# Shaping a nanobody against a Nocardia DUF4258 protein

The target is a DUF4258 domain-containing protein from Nocardia, possibly a single domain of it, with this sequence: MGRGGDGPPGTKVGPAATDADREALIHELQQAGVKFDPDKLVRIGRNADGKIIFLEQGNPRAGLQHVLSHANDFANKGIPENEIADVVMKAVTQGERVGVSGRDRPIYQIMHNGTLIRVAVTVGSNGFIVGANPVS

The starting binder is a nanobody (VHH): EVQLVESGGGLVQAGGSLRLSCAASGFTVSTRFMYWYRQAPGKEREWVAAIDRDGNTEYADSVKGRFTISRDNSKNTVYLQMNSLKPEDTAVYYCNVFIQLRDGTVKEYWGQGTQVTVSS

Predicted structure:
Amino acid sequence: MGRGGDGPPGTKVGPAATDADREALIHELQQAGVKFDPDKLVRIGRNADGKIIFLEQGNPRAGLQHVLSHANDFANKGIPENEIADVVMKAVTQGERVGVSGRDRPIYQIMHNGTLIRVAVTVGSNGFIVGANPVS
Amino acid sequence: EVQLVESGGGLVQAGGSLRLSCAASGFTVSTRFMYWYRQAPGKEREWVAAIDRDGNTEYADSVKGRFTISRDNSKNTVYLQMNSLKPEDTAVYYCNVFIQLRDGTVKEYWGQGTQVTVSS
């Protein structure tokens, strides 16, 4: 938000950049009554609409564990496994909406390491990232 | 109605420079990612450069360090400054934008393109 990062913690669009930003977003989620485990929180950020979006470690059906079931697809797009969480958060918080996959899965486009990457991201109504996969 | 109009292409000797312009209407360039692509004869269209809503830029490896994307919001125009041009840069250059409509659909728009020919 602010030039030079002068706004209150947690108000900037994008992935949380500092511990203060992260803690402010966690506090806001808790005040909204959103259930999540802060000890399993992998990434948190604010999208362009001002909504908090977050990625937990999850399980095979939702969250980072589910996203990593697509690790080969990400690797085929030049995204190694250790970058996937950051790519997904960048896409859903700062990416350009370029289409829809299936019924209601937004497709985001981002700039990453000299390429354009498209990622479909499923986000629950409470801001939880359910899944993500690269698309063409 | 959204329109993109490229200009500034031409014939230039290797090592030379050109500046391409993409004049936009029907939307504000600073609210969107703006892209340059190019298509050489017999090749697929390829991405060249992008500028995001915050003004951050990114480039394809083949042009990094030689090309610069920028915008002038007062003129609603995006530019591609191309320096140290090589014959391999010969292509039609296009600007590109995605617009999300109120019903949630996304439309992709392209300009007509401008020819750049780099002679050795």

The site on the target comprises the strand from E96 to V100, further strand residues Q109, M111, T115, L116 and R118, the loop glycines G95 and G114, and helical Q94. The nanobody meets it with all three CDR loops and the framework residue W47. Residues are numbered sequentially along each chain, not by an antibody scheme.

All structures and binding effects described here come from computation, not experiment. Each mutant is built from, and compared with, the best design so far, called the parent sequence. Swaps are always in the binder.

## CDR1 and CDR3 along the target strands

The first mutant combines I51V and G104N, and it is expected to be a stronger binder. Position 51 in CDR2 makes no lasting target contact with either side chain. In CDR3, G104 only grazes target V100, while the longer asparagine also brushes target R97. Binder Y35, already hydrogen-bonded to target Q109, now packs against it too. These small changes do not reveal which swap matters. Both enter the parent sequence.

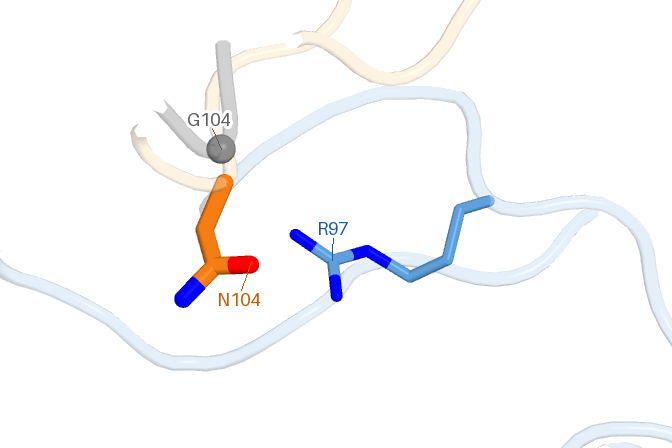
G104N is shown near target R97, with the old side chain in gray, the new one in orange and target residues in blue. Throughout, dashed lines are the polar contacts of just the one model drawn; the text counts only contacts that most of the models share.

With F33W, Y35R and Y59F, the predicted effect is strongly negative. No reliable binding pose emerges. In the parent, F33 lies against target G95 and E96, Y35 engages target Q109 and L116, and Y59 in CDR2 scarcely reaches target G114. Glycine leaves the backbone exposed, a good seat for a flat ring. Tryptophan may be too large for that seat, and arginine may suit the greasy L116 poorly, but the effects cannot be separated. The mutant is discarded.

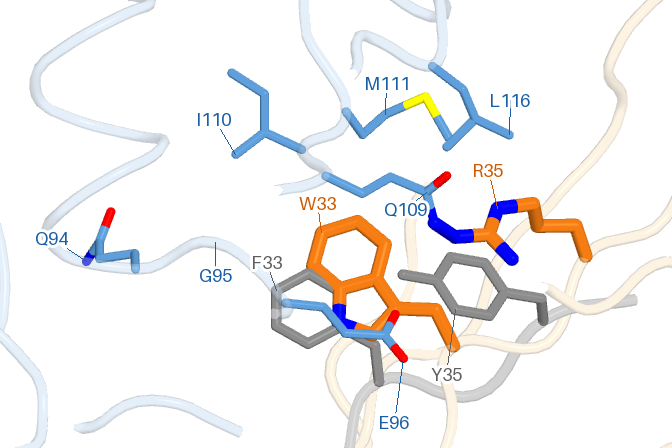
F33W and Y35R are shown with target G95, E96, Q109 and L116.

The mutant carrying D54R, F98V and Q100V scores far below the parent. At first sight its contacts look promising: R54 in CDR2 gains a hydrogen bond to the backbone of target V13, the valine at 98 still touches target V98, and the valine at 100 packs against target R97 and V98. Binder N104 also settles against target V100. However, binder Y35 loses its packing against target Q109, and binder V106 loses target R97. The new contacts may be poor compensation for these losses and the missing ring at 98. The parent is kept.

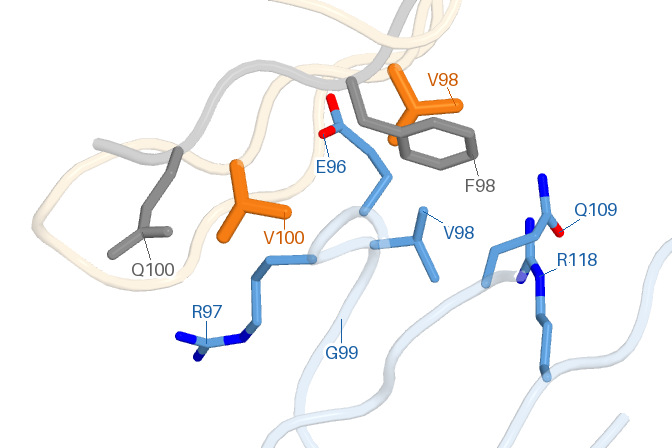
F98V and Q100V appear beside target R97, V98 and G99.

Swapping F33I together with D54E is expected to hurt badly. I33 keeps contact with target E96 but no longer covers G95, and binder F98 now also touches target E96. Neither acid at 54 holds a contact. The likelier cause is therefore position 33, where a branched side chain cannot lie flat as a ring does, although it is not tested alone. Neither swap is kept.

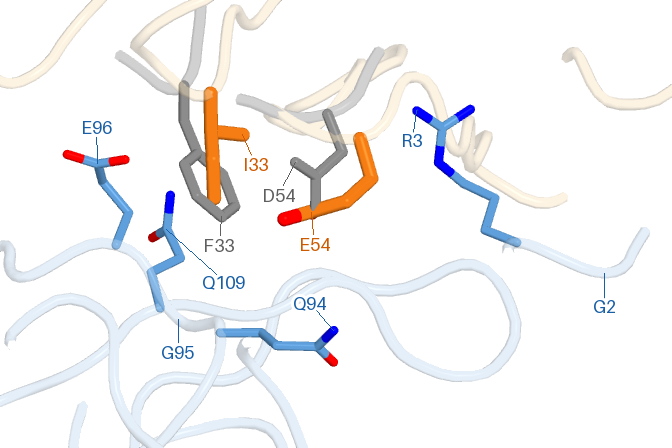
F33I and D54E are shown with target Q94, G95 and E96.

## The flanks near target G114 and R118

R32K, E58L and F98Y together are predicted to be helpful. In CDR2, E58 packs against target M111 and G114 and hydrogen-bonds to the G114 backbone. Leucine gives up that bond but extends the packing to target T115 and L116, a largely nonpolar surface that plausibly prefers it to an acid. In CDR3, Y98 keeps the packing against target V98 and adds a hydrogen bond to target R118, which phenylalanine, lacking a hydroxyl, cannot make. Position 32 only skims target E96, before and after.

Elsewhere, binder F33 gains a backbone hydrogen bond to target E96, while binder W47 loses target G114 and T115, and binder Y35 loses its packing against target Q109. The credit belongs to the set, and all three swaps are carried forward.

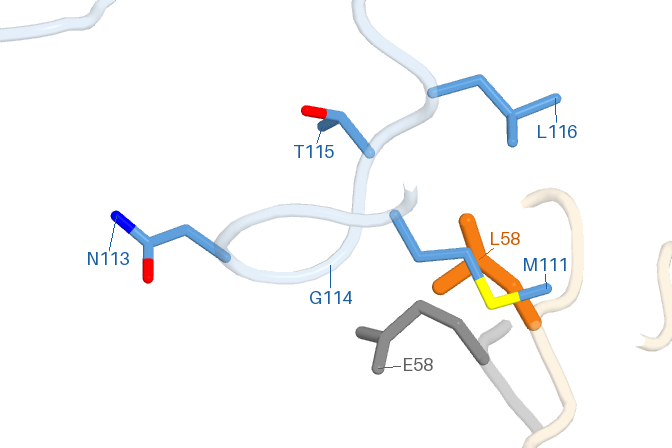
E58L is shown with target M111, G114, T115 and L116.

Next come S30K, T31R and Y98W, giving what is expected to be a much weaker binder. Neither new basic residue in CDR1 holds a target contact, and the faint touch of T31 on target M1 disappears. W98 still packs against target V98 but loses the hydrogen bond to R118. The pose shifts, breaking backbone hydrogen bonds from binder F33 to target E96 and from binder N104 to target R97. The bulkier ring may be what displaces the nanobody. The parent stands.

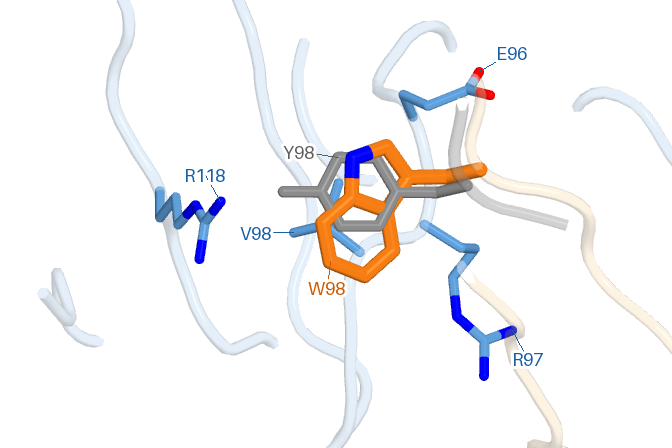
Y98W appears with target E96, R97, V98 and R118.

The pair F33P and D54N is predicted to be very harmful. The complex has no dependable pose. D54 only grazes target Q94, whereas F33 both covers target G95 and E96 and bonds to E96 through its backbone. Proline has no aromatic ring and no backbone NH, and it constrains the loop, so it is the more likely culprit. Both swaps are dropped.

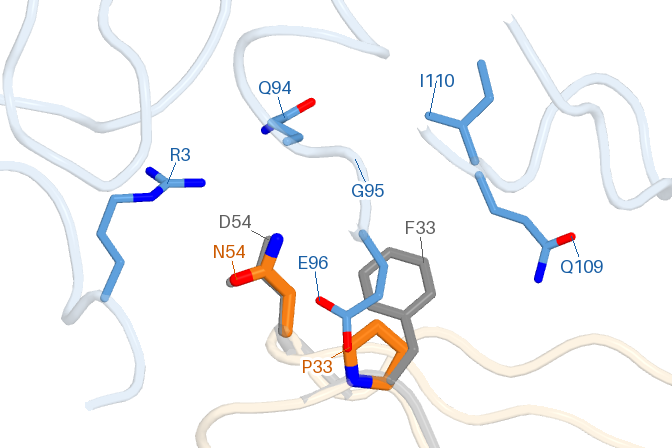
F33P and D54N are laid onto the parent's pose near target Q94, G95 and E96.

For F33V with Y35P, the predicted effect is again strongly negative. The nanobody cannot be placed with confidence. Valine offers much less surface to target G95 and E96, while proline removes the hydroxyl that bonds to target Q109 and the ring that meets L116. Proline may also distort the binder's own strand. The parent is unchanged.

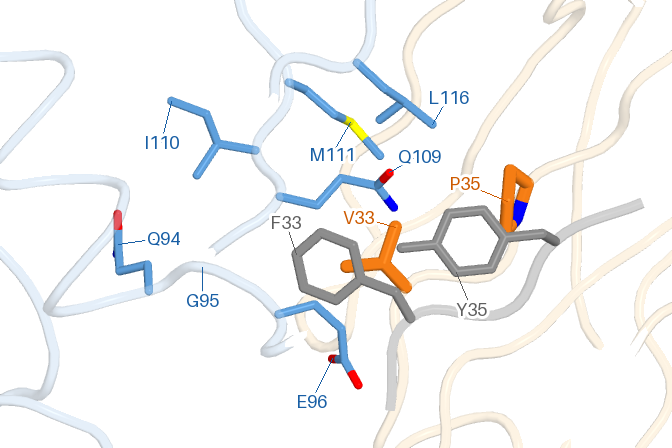
F33V and Y35P are shown with target G95, E96, Q109 and L116.

A mutant with L58E, Y98V and Q100V falls far below the parent in predicted binding. Its pose is uncertain. It gives up the leucine that spans target M111 to L116, the tyrosine that links target V98 and R118, and the glutamine resting on target R97. Earlier designs dock with glutamate at 58, so that reversal alone seems an unlikely explanation. The two valines, by contrast, have already appeared together in a poorly scoring mutant. None of the swaps is retained.

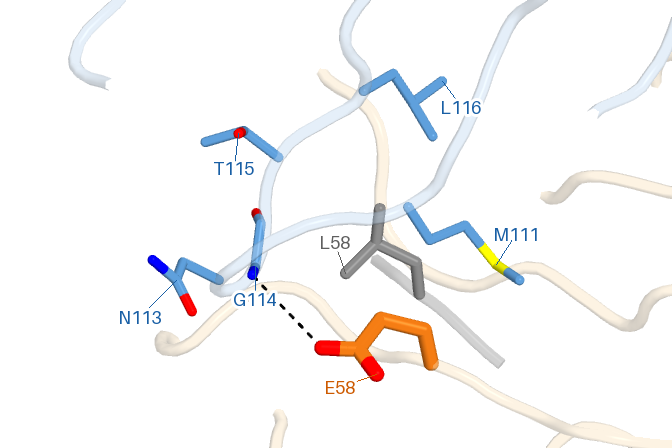
L58E is shown beside target M111, G114, T115 and L116.

## Around target E96, M111 and V98

K32S combined with I99L is expected to hurt considerably. K32 only brushes target E96, serine makes no lasting contact, and position 99 in CDR3 stays off the target with either side chain. The contacts do not explain so large a drop. Losing a positive charge near E96, or altering the support of CDR3, are possibilities. The parent remains in place.

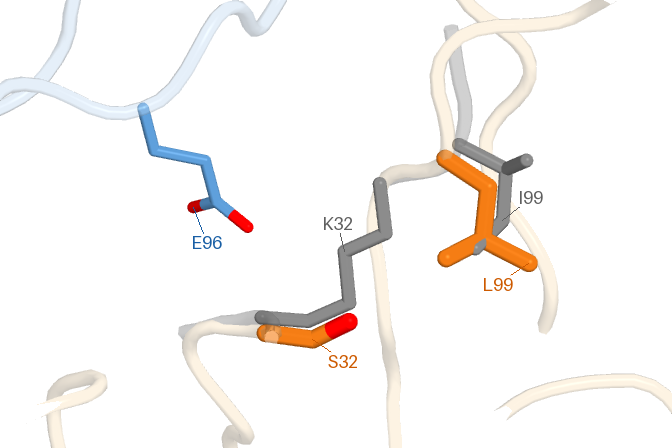
K32S and I99L are shown with target E96.

The mutant with T31S and A50T scores above the parent. In CDR2, A50 hardly reaches target M111 in the parent, whereas the somewhat larger threonine packs against it, perhaps filling a small gap. S31 loses the marginal touch on target M1. Binder K32 now forms a salt bridge with target E96, and binder Q100 a hydrogen bond to target R97. A50T makes the direct gain, but S31 could help position its neighbor K32. Both swaps join the parent sequence.

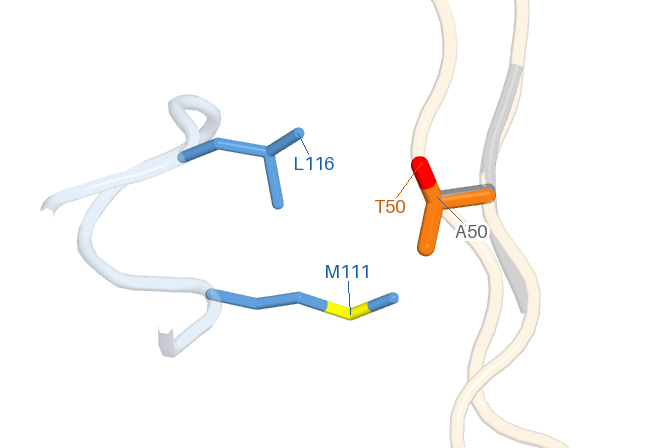
A50T appears next to target M111 and L116.

F33Y paired with V106A is predicted to be highly harmful. No convincing pose is found. Tyrosine adds only a hydroxyl to the ring on target G95 and E96, but there may be no room for it. Alanine shortens the CDR3 side chain that lies along target R97, V98 and G99. Either could be responsible, and both are discarded.

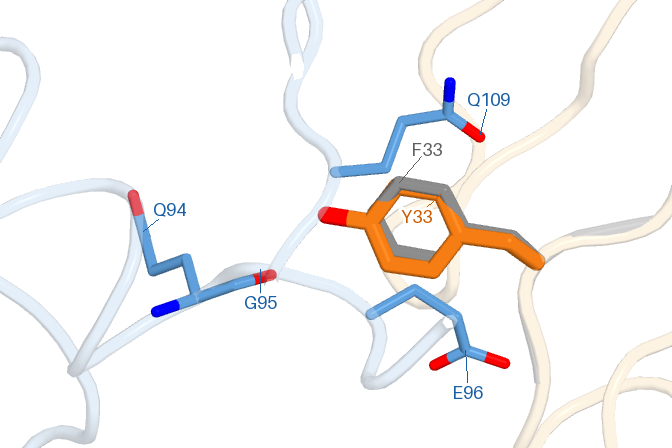
F33Y is placed on the parent's pose with target Q94, G95, E96 and Q109.

With Y98V and N104I, the nanobody is expected to be a far weaker binder. Its placement becomes unreliable. Valine lacks both the tyrosine's broad face for target V98 and its hydroxyl for R118. Isoleucine replaces a polar residue that lightly touches target R97 and V100. Every mutant with valine at 98 fares poorly, which points to that position without isolating it. The parent is retained.

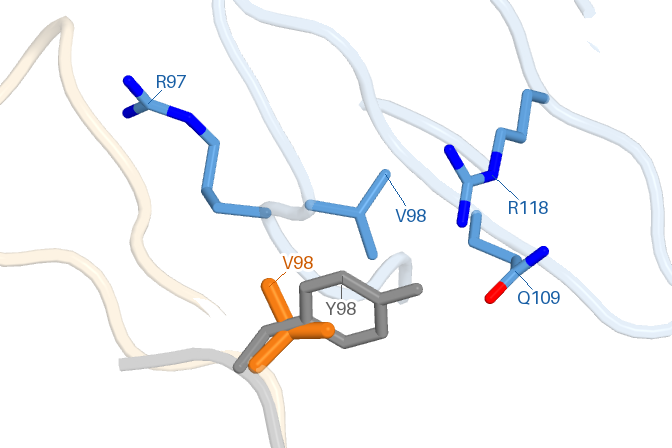
Y98V is laid onto the parent's pose near target R97, V98 and R118.

The predicted effect of R53H with V106Y is severely negative. Again, the pose is unresolved. In the parent, R53 in CDR2 hydrogen-bonds to the backbone of target Q94 and G95 and forms a salt bridge with E96. Histidine is shorter and mostly uncharged, so it is unlikely to do the same. Tyrosine at 106 may also crowd target R97 to G99. Neither swap goes forward.

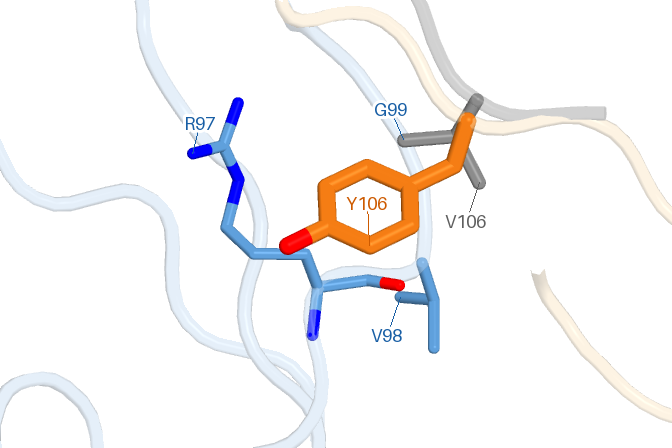
V106Y is set on the parent's pose alongside target R97, V98 and G99.

Combining N56Q and Y98L yields a mutant that scores far below the parent. It has no trustworthy pose. N56 in CDR2 only skims target M111, so lengthening it seems the smaller change. Leucine at 98 is hydrophobic but neither flat nor able to hydrogen-bond to target R118, suggesting that greasiness alone is not enough there. The parent is kept.

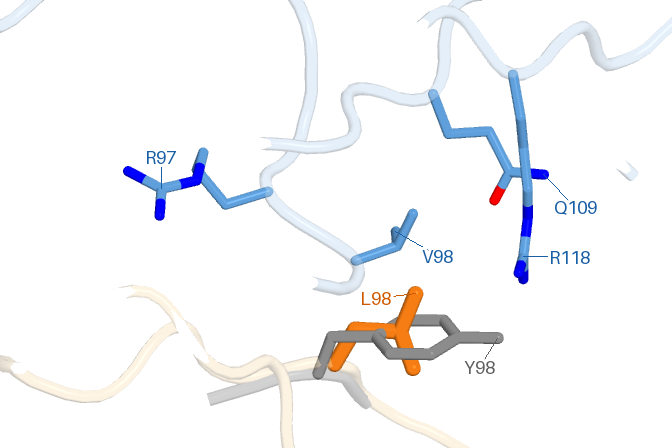
Y98L is superimposed on the parent's pose with target R97, V98 and R118.

## What the target wants

The best design carries T31S, R32K, A50T, I51V, E58L, F98Y and G104N. It has a confidently modelled interface and is expected to be a much stronger binder than the start. Its sequence is: EVQLVESGGGLVQAGGSLRLSCAASGFTVSSKFMYWYRQAPGKEREWVATVDRDGNTLYADSVKGRFTISRDNSKNTVYLQMNSLKPEDTAVYYCNVYIQLRDNTVKEYWGQGTQVTVSS

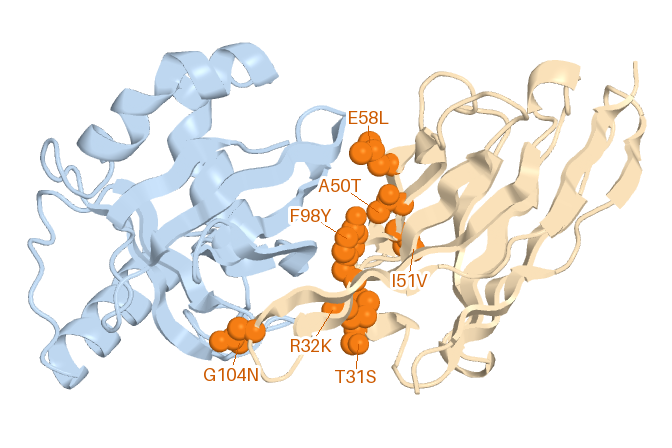
The final complex shows the target in pale blue and the binder in pale orange, with side chains that differ from the start as orange spheres.

Because the swaps come in groups, preferences at single positions are inferences. Around target Q94, G95 and E96, the predictions favor binder F33 lying on the backbone, with the positive charges of K32 and R53 pairing with the glutamate. Target Q109 is served by the ring and hydroxyl of binder Y35. The patch from target M111 to L116 favors close packing, supplied by binder T50, D52, L58 and W47. Along target R97 to G99, the predictions favor polar Q100 and compact V106 on the binder, with a tyrosine at 98 that covers target V98 and reaches R118.

The predictions argue against replacing F33, even with another aromatic, and against aliphatic residues or tryptophan at binder position 98. Mutants that lose Y35 or the positive charge at 32 or 53, or that resize V106, also score poorly. They favor keeping this core and making modest changes that tighten packing or add a hydrogen bond beside it.